# Editing an antibody against a DUF2922 protein

How does an antibody grip a surface that is part grease and part charge? On the DUF2922 domain-containing protein from Lacticaseibacillus nasuensis, a helix bearing charged, polar and nonpolar side chains lies beside leucine-rich strands. A binder has to cover the nonpolar surface without stripping water from charges that it cannot pair.

Target sequence: MQTLQLIFTDTNGGRRVLSLARAEAPDADVIRQAMQAIADTKLFKKDDNVIYATPVAANGVVTETHALYLA

Starting antibody Fv: VH: QVQLQQSGAEVKKPGESLKISCEASGYDLTYLRIGWVRQMPGKGLEWMGIIYIGDSDTRYSPPFQGQVTITADRSITTAYLEWSSLKASDTAMYYCARHPPDGGKGDSDPWGQGTLVTVSS VL: DIQMTQSPDSLAVSLGERATINCESSQTLRFLNGLVNALAWYQQKPGQPPKLLISWATLRASGVPDRFSGSGSGTSFTLTISSLQAEDVAVYYCQQFNSYPYTFGQGTRLEIK

Structure prediction before any mutation:
Amino acid sequence: MQTLQLIFTDTNGGRRVLSLARAEAPDADVIRQAMQAIADTKLFKKDDNVIYATPVAANGVVTETHALYLA
Amino acid sequence: QVQLQQSGAEVKKPGESLKISCEASGYDLTYLRIGWVRQMPGKGLEWMGIIYIGDSDTRYSPPFQGQVTITADRSITTAYLEWSSLKASDTAMYYCARHPPDGGKGDSDPWGQGTLVTVSS
Amino acid sequence: DIQMTQSPDSLAVSLGERATINCESSQTLRFLNGLVNALAWYQQKPGQPPKLLISWATLRASGVPDRFSGSGSGTSFTLTISSLQAEDVAVYYCQQFNSYPYTFGQGTRLEIK
């Protein structure tokens, strides 16, 4: 199970992470353009602060569990 | 921004080979993907396939698989569309375009000017 | 493959009036859990290459007049020209870029009534 992390800077310079569970990771260029599209909408605001304002990075996160003991 | 310059119009006979080109120029071509689009006379747009310039990873629309070959030369940032044996039904306008479309505020020009290919006896 | 169907095939609209063109996809174009939709609109005037009007369903491309707007999500999308100008006579195409092959709609011819 993979989580896609999309990292933005808000308009106040704060770091914002948008996590999408069970997302398939598309091509890096497509992710980059989609993040820019999200930013360009300016629809994700709190007060006057645009939350997803500037794309920074996208990560695929995989968590592995290694069972050491099972009753 | 990316600018796309296509090779000139071609007049060919059935059975001849042809290779037309789409040269990209502009800033940051690292992730450039070039799609090819056919427009037959009086008809709509048909997506033919796409190539990533960086490693030549290529995908075709099913009707064009095996009918044309899309290649690239990374050293001159150029994509090619090639026929080994032209048919009269290949008569069309052929466009290259940056894919996926990018309408950003950086004066992007996602389409080449087109290459008219005429195939007749 | 995702099939793209435009409606109408052609329309005539009086200068200054609203023109509406619809595009339906056979599968969802929702991308990144629906935060955006992978659909573009193009304008093609006679003798010219297509020109991008709208990307990601709603985002007006650089240099495109404000009278052009895109809306919709999922499988149903609309291009709206709020006040038709003479230079808007063209064929309009939608294109999905959610999955290969990046199919086009069949086109909608717009004329002045």
């Amino acid at each position: 199970m993979q989580t896609l992390q999309l990292i933005f800077t808000d308009t106040n310079g704060g770091r914002r992470v948008l996590s999408l569970a069970r997302a398939e990771a598309p091509d890096a260029d497509v992710i980059r353009q989609a993040m820019q599209a999200i930013a360009d909408t300016k629809l994700f605001k709190k007060d006057d602060n645009v939350i997803y304002a500037t794309p920074v990075a996208a990560n695929g996160v995989v968590t592995e569990t290694h069972a050491l003991y099972l009753a | 921004q990316v600018q796309l310059q296509q090779s000139g119009a071609e007049v060919k006979k059935p059975g001849e080979s042809l290779k037309i080109s789409c040269e990209a120029s502009g800033y940051d071509l690292t992730y450039l993907r070039i799609g090819w689009v056919r427009q037959m006379p009086g008809k709509g747009l048909e997506w033919m396939g796409i190539i990533y310039i960086g490693d030549s990873d290529t995908r075709y629309s099913p009707p064009f698989q095996g009918q044309v070959t899309i290649t690239a030369d990374r050293s001159i940032t150029t994509a090619y569309l090639e026929w080994s044996s032209l048919k009269a039904s290949d008569t069309a306008m052929y466009y290259c375009a940056r894919h996926p479309p990018d309408g950003g505020k950086g004066d992007s020009d996602p389409w080449g000017q087109g290459t008219l290919v005429t195939v007749s006896s | 493959d995702i099939q793209m169907t435009q409606s109408p095939d052609s329309l005539a609209v009086s200068l200054g009036e609203r023109a509406t063109i619809n595009c339906e996809s056979s599968q969802t174009l929702r991308f990144l859990n629906g935060l955006v939709n992978a659909l573009a609109w193009y304008q093609q005037k006679p003798g010219q290459p297509p020109k991008l009007l709208i990307s990601w369903a709603t985002l007006r491309a650089s240099g495109v007049p404000d009278r052009f707007s895109g809306s919709g999500s999922g499988t149903s999308f609309t291009l709206t020209i709020s006040s038709l100008q003479a230079e808007d006579v063209a064929v309009y195409y939608c294109q999905q870029f959610n999955s290969y092959p990046y199919t086009f709609g069949q086109g909608t011819r717009l004329e002045i009534k």

HC and LC mark the antibody's heavy and light chains, each numbered sequentially. A script chose the edits and applied them to the best design so far. Every structure and outcome here was computed, and none has been tested in the lab.

## Design 1: LC L59W

The starting antibody had no reliable placement on the target, so the contacts of LC L59, in CDR-L2, were unknown. Replacing this leucine with tryptophan was predicted to impair binding. The placement stayed uncertain, leaving the bulk of the double ring as only a possible cause.

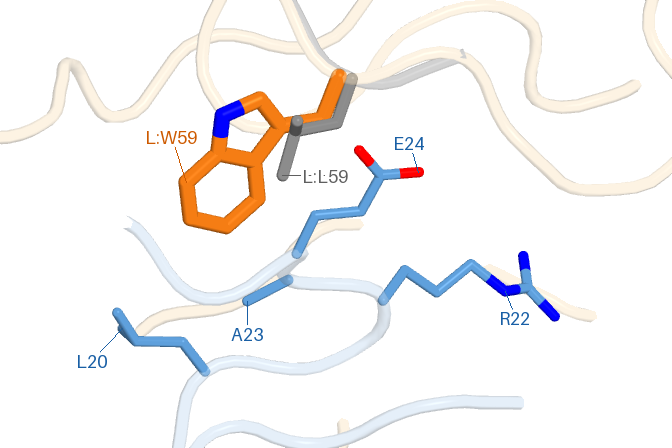
LC L59W near target L20, R22, A23 and E24, with the binders superimposed, the old side chain gray, the new one orange and target residues blue. In every panel, a dashed line is a polar contact in that particular model; the discussion ignores those that don't recur across predictions.

## Design 2: LC Y100L

In CDR-L3, LC Y100, also without known partners, went from tyrosine to leucine. The prediction was essentially unchanged. Losing the ring and hydroxyl did nothing to settle the complex, and the edit was not kept.

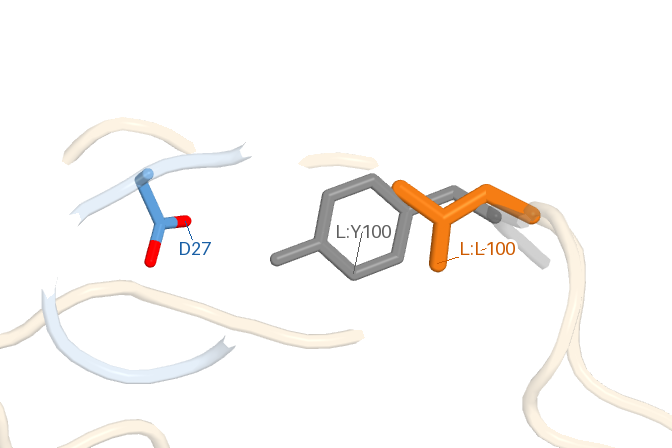
LC Y100L, shown with target D27.

## Design 3: LC F31V + LC V36P

Two CDR-L1 residues with undefined contacts changed together, phenylalanine to valine and valine to proline. The pair came out behind the start in the prediction. No dependable interface emerged. The lost aromatic surface or proline's constraint on the backbone could have been responsible.

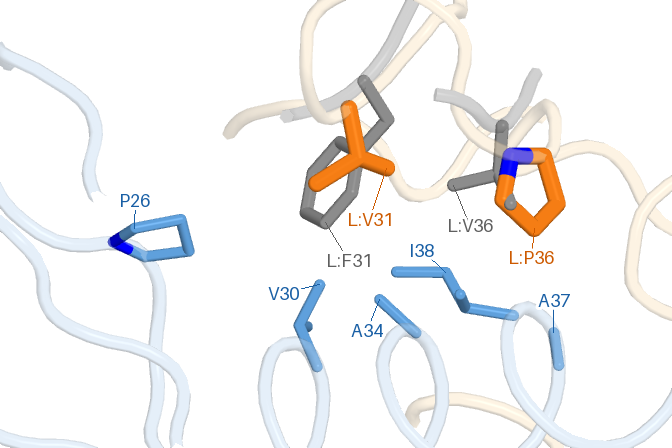
LC F31V + LC V36P, with target P26, V30, A34, A37 and I38.

## Design 4: LC L59F

LC L59, its partners still unknown, became phenylalanine. This design was expected to be a weaker binder than the start, and it too lacked a clear placement. Both aromatic replacements had now lost to leucine, suggesting that the position suits a smaller side chain.

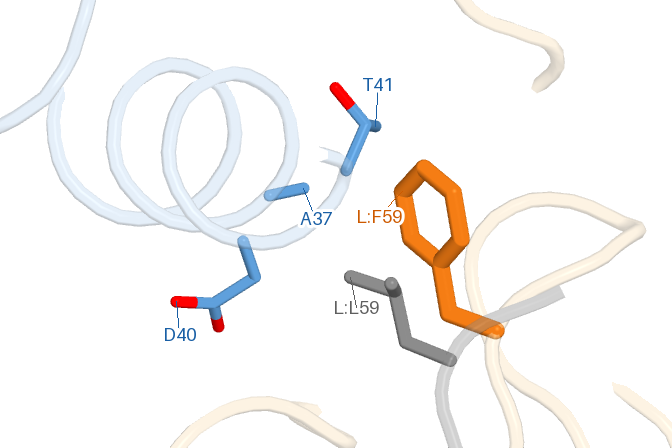
LC L59F beside target A37, D40 and T41.

## Design 5: HC Y31D + HC H99S + HC D102E

An acid replaced a CDR-H1 tyrosine, while in CDR-H3 a histidine shrank to serine and an aspartate lengthened to glutamate. None of the old residues had assignable contacts. The design scored below the start. Without a trustworthy complex, the added negative charge and the loss of two rings could not be told apart as causes.

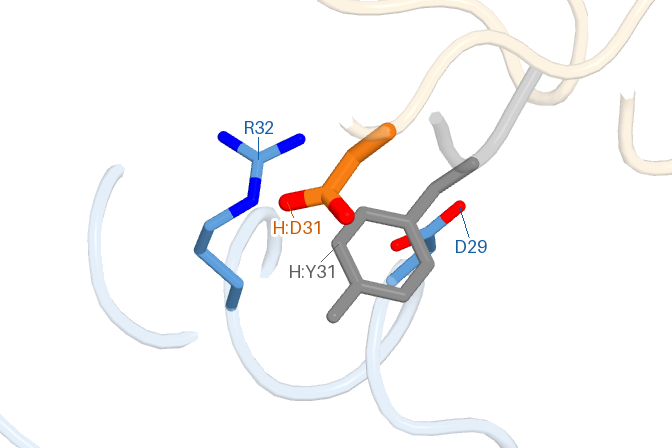
HC Y31D, with target D29 and R32.

## Design 6: LC L32Y

Tyrosine took the place of LC L32, a CDR-L1 leucine with no established partner. The antibody was predicted to bind more weakly. A larger, more polar side chain may have fitted poorly, but the modelled complex was too uncertain to tell.

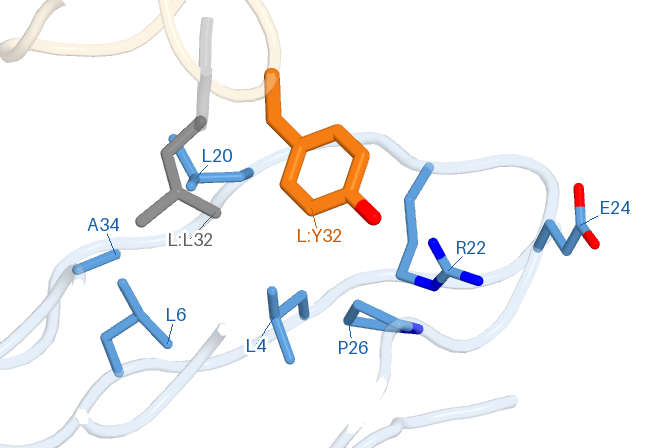
LC L32Y among target L4, L6, L20, R22, E24, P26 and A34.

## Design 7: HC D102E

HC D102, whose contacts were undefined, now became glutamate on its own, keeping its charge and gaining a methylene. The design came out about level with the start in the prediction and was not carried forward. Its placement remained unresolved, but the result hinted that design 5 had suffered from its other edits.

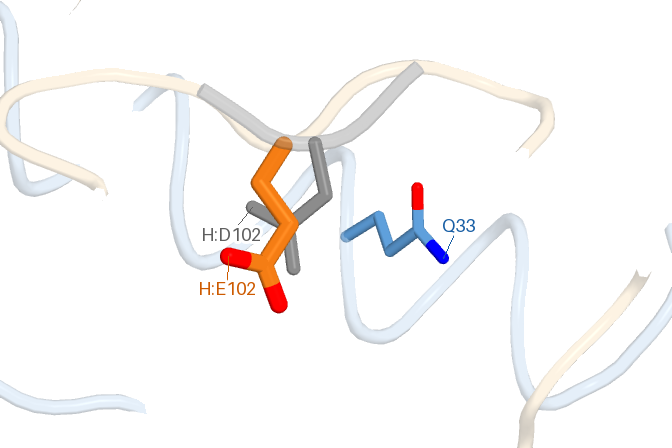
HC D102E next to target Q33.

## Design 8: LC F31L + LC W56M + LC L59V

Three hydrophobic residues in CDR-L1 and CDR-L2, none with known contacts, were each made smaller. Together the edits were predicted to impair binding. No reliable contacts appeared. Having less nonpolar surface to bury is a plausible explanation, though no single edit can be blamed.

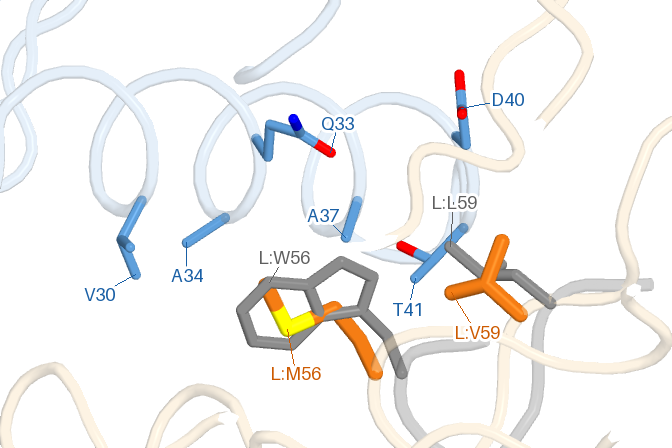
LC W56M + LC L59V, with target V30, Q33, A34, A37, D40 and T41.

## Design 9: HC P100A + LC F31Y

Alanine replaced a CDR-H3 proline, and LC F31 gained a hydroxyl. Neither old residue had a defined partner. This combination scored below the start, again with no settled position on the target. A looser loop or a more polar ring might have been the cost.

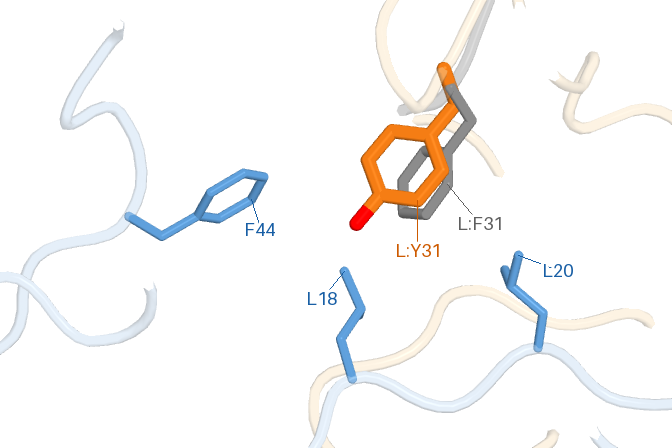
LC F31Y in superimposed binders, with target L18, L20 and F44.

## Design 10: HC P100S + HC D102E

The same proline became serine, alongside the longer acid at HC 102, with the old contacts still unknown. A weaker binder was expected, and the interface stayed unresolved. Since HC D102E alone had been neutral, suspicion fell on losing the proline, which may help CDR-H3 hold its shape.

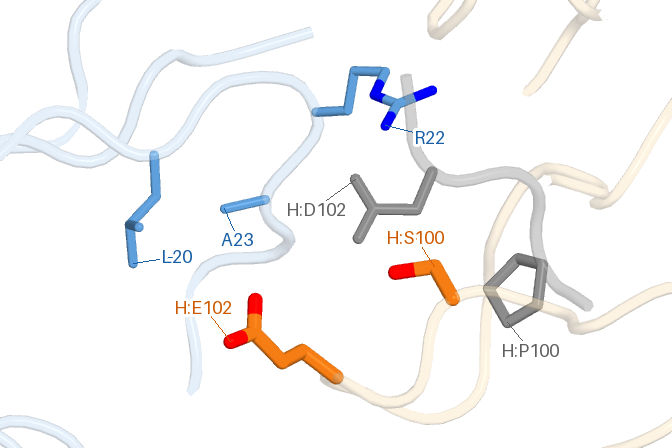
HC P100S + HC D102E in superimposed binders, with target L20, R22 and A23.

## Design 11: HC Y31F + LC L35Y

HC Y31 lost its hydroxyl, and LC L35 in CDR-L1 grew into a tyrosine. Neither had assignable contacts beforehand. The pair was predicted to improve binding and became the best design so far.

The antibody now had a credible placement. HC F31 rested against target D29, while LC Y35 nestled against target L18, L20, I38 and F44. That hydrophobic cluster draws on a strand, the helix and a loop, and a broad ring may span it better than leucine can. Because the edits arrived together, neither earned sole credit.

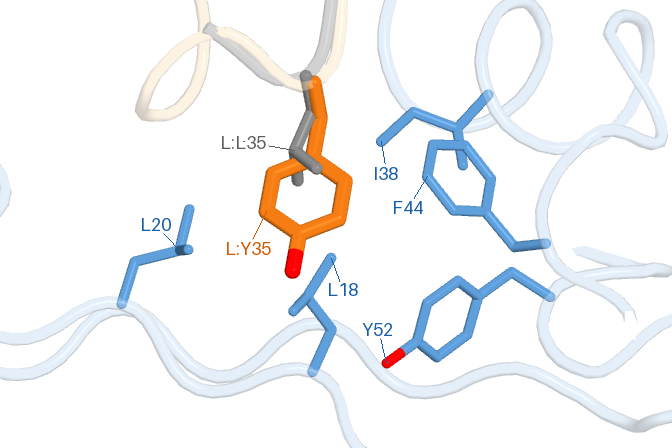
LC L35Y, with target L18, L20, I38, F44 and Y52.

## Design 12: HC Y52R + HC P101H + LC N33E

HC Y52 in CDR-H2 had no consistent contact, HC P101 in CDR-H3 only grazed target Q33, and LC N33 in CDR-L1 lay against target L20. With arginine, histidine and glutamate in their places, the design came out ahead of design 11 in the prediction. All three edits were carried forward.

HC R52 formed a salt bridge with target D27, and HC H101 packed against target V30 and Q33. LC E33 kept the contact with target L20, while LC W56 lost its contact with target Q33. The new charge pair is an appealing explanation, but the histidine or glutamate could also have contributed.

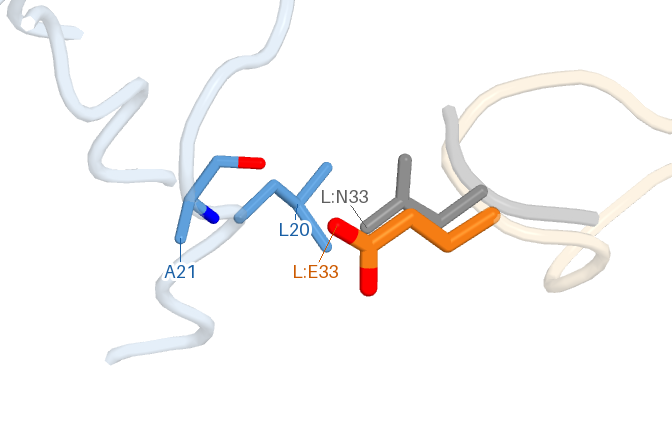
LC N33E beside target L20 and A21.

## Design 13: HC D102E + LC Y35K

HC D102, which hydrogen-bonded to target Q33, became glutamate. LC Y35, which covered target L18, L20, I38 and F44, became lysine. The design was predicted to bind far more weakly than design 12.

The antibody no longer had a reliable placement. Lysine is the likelier culprit, since burying a charge among hydrophobic side chains is costly. However, HC D102E had been neutral only in the starting antibody and might have mattered here.

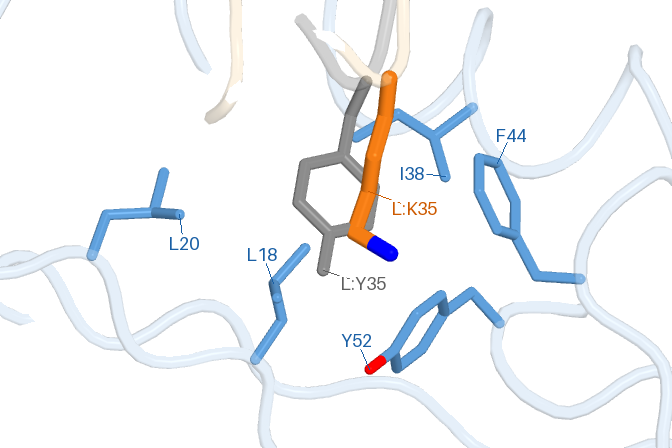
LC Y35K in superimposed binders, with target L18, L20, I38, F44 and Y52.

## Design 14: HC F31P

Proline replaced HC F31, whose ring leaned on target D29. The result scored below design 12, so phenylalanine stayed. Proline still touched target D29, so the contacts alone did not explain the loss. It may have offered less surface or bent CDR-H1 unfavorably.

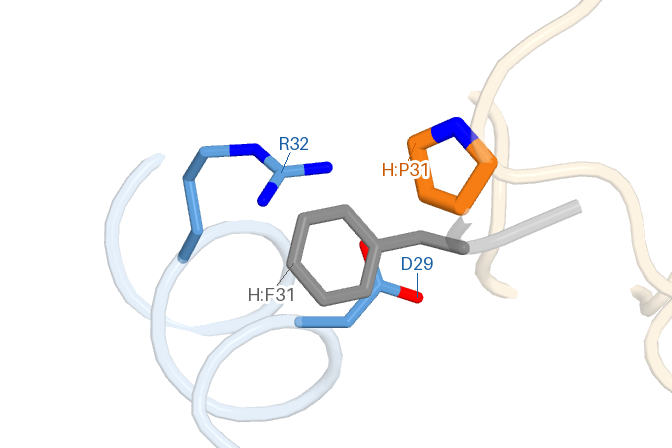
HC F31P, with target D29 and R32.

## Design 15: HC H101P + LC E33G + LC Y35L

HC H101, touching target V30 and Q33, reverted to proline. LC E33, against target L20, became glycine, and LC Y35, on the hydrophobic cluster, reverted to leucine. The design came out far behind design 12 in the prediction.

No dependable interface remained. All three edits trimmed side chains that had touched the target, so the loss may have been shared. It fitted the idea that LC 35 needs more than hydrophobicity, without proving it.

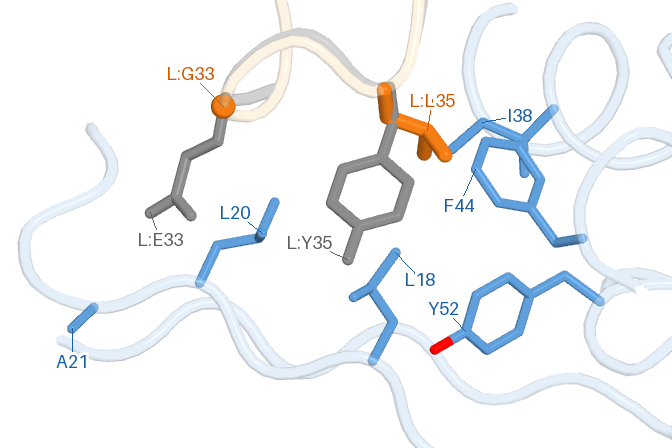
LC Y35L + LC E33G in superimposed binders, with target L18, L20, A21, I38, F44 and Y52.

## Design 16: HC H99F

HC H99, near the base of CDR-H3, made no lasting contact with the target. Changing it to phenylalanine was predicted to improve binding over design 12, and the edit was kept.

The new ring had no consistent target contact either, but the interface shifted. HC F31 gained packing against target A28, as did HC R33 against target D27, and HC R98 took over the salt bridge to target D29 from HC R33. Meanwhile, HC H101 let go of target Q33, and LC L32 of target A34. Phenylalanine probably acted indirectly, perhaps by changing how the heavy-chain loops sat.

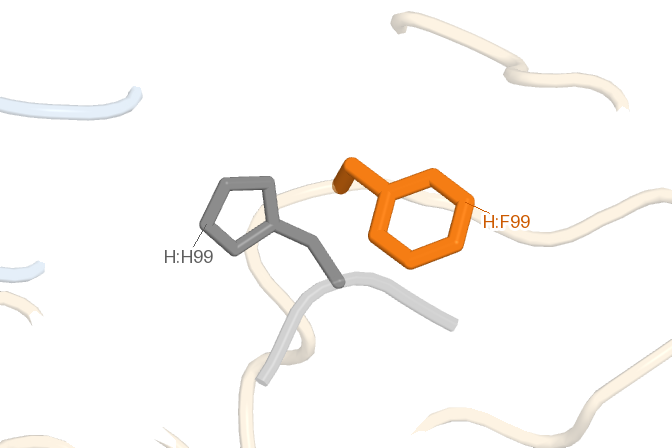
HC H99F, with no target residue near enough to draw.

## The best design overall

Design 16 was the best and scored far above the start, although its predicted interface was only moderately certain. It carried HC Y31F + HC Y52R + HC H99F + HC P101H + LC N33E + LC L35Y.

Final sequence: VH: QVQLQQSGAEVKKPGESLKISCEASGYDLTFLRIGWVRQMPGKGLEWMGIIRIGDSDTRYSPPFQGQVTITADRSITTAYLEWSSLKASDTAMYYCARFPHDGGKGDSDPWGQGTLVTVSS VL: DIQMTQSPDSLAVSLGERATINCESSQTLRFLEGYVNALAWYQQKPGQPPKLLISWATLRASGVPDRFSGSGSGTSFTLTISSLQAEDVAVYYCQQFNSYPYTFGQGTRLEIK

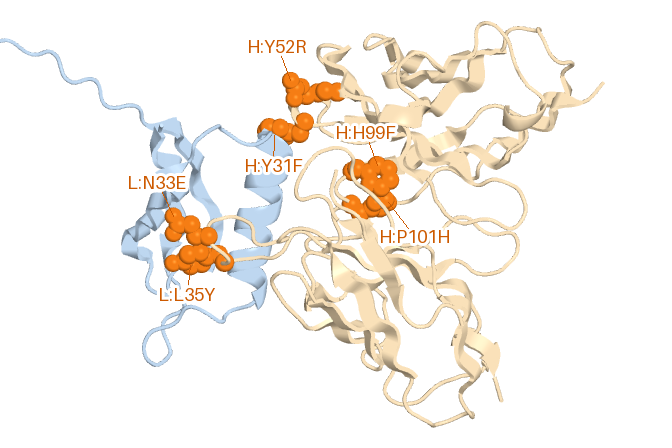
The final complex, with the target pale blue, the binder pale orange and side chains that differ from the start as orange spheres.

## What this target wants from a binder

The predictions favored a light chain that covers the nonpolar surface. At LC 35, that meant a tyrosine against target L18, I38 and F44, with LC L32 and LC E33 on target L20. Hydrophobic side chains followed the helix: LC F31 met target P26, V30 and A34, LC V36 met target A37 and I38, and LC L59 met target A37, D40 and T41. LC W56 lay on target A34 and A37, and in the final model touched target Q33 again.

On the heavy chain, the predictions favored complementary charges. HC R33 and HC R52 paired with target D27, and HC D102 with target R32. HC R98 paired with target D29, despite lying near the like charge of target R32. HC P100 packed against target V30 and made a backbone hydrogen bond to target Q33. Phenylalanine was preferred both at HC 31, over target A28 and D29, and at HC 99, away from direct contact.

The predictions argued against proline at HC 31 and, in the uncertainly placed starting antibody, against aromatics at LC 59 and tyrosine at LC 32. Replacing HC P100, LC F31 or LC Y35 also looked unfavorable, though each was changed only alongside other residues. The largest predicted losses came in the designs that gave up the ring at LC 35 for lysine or leucine.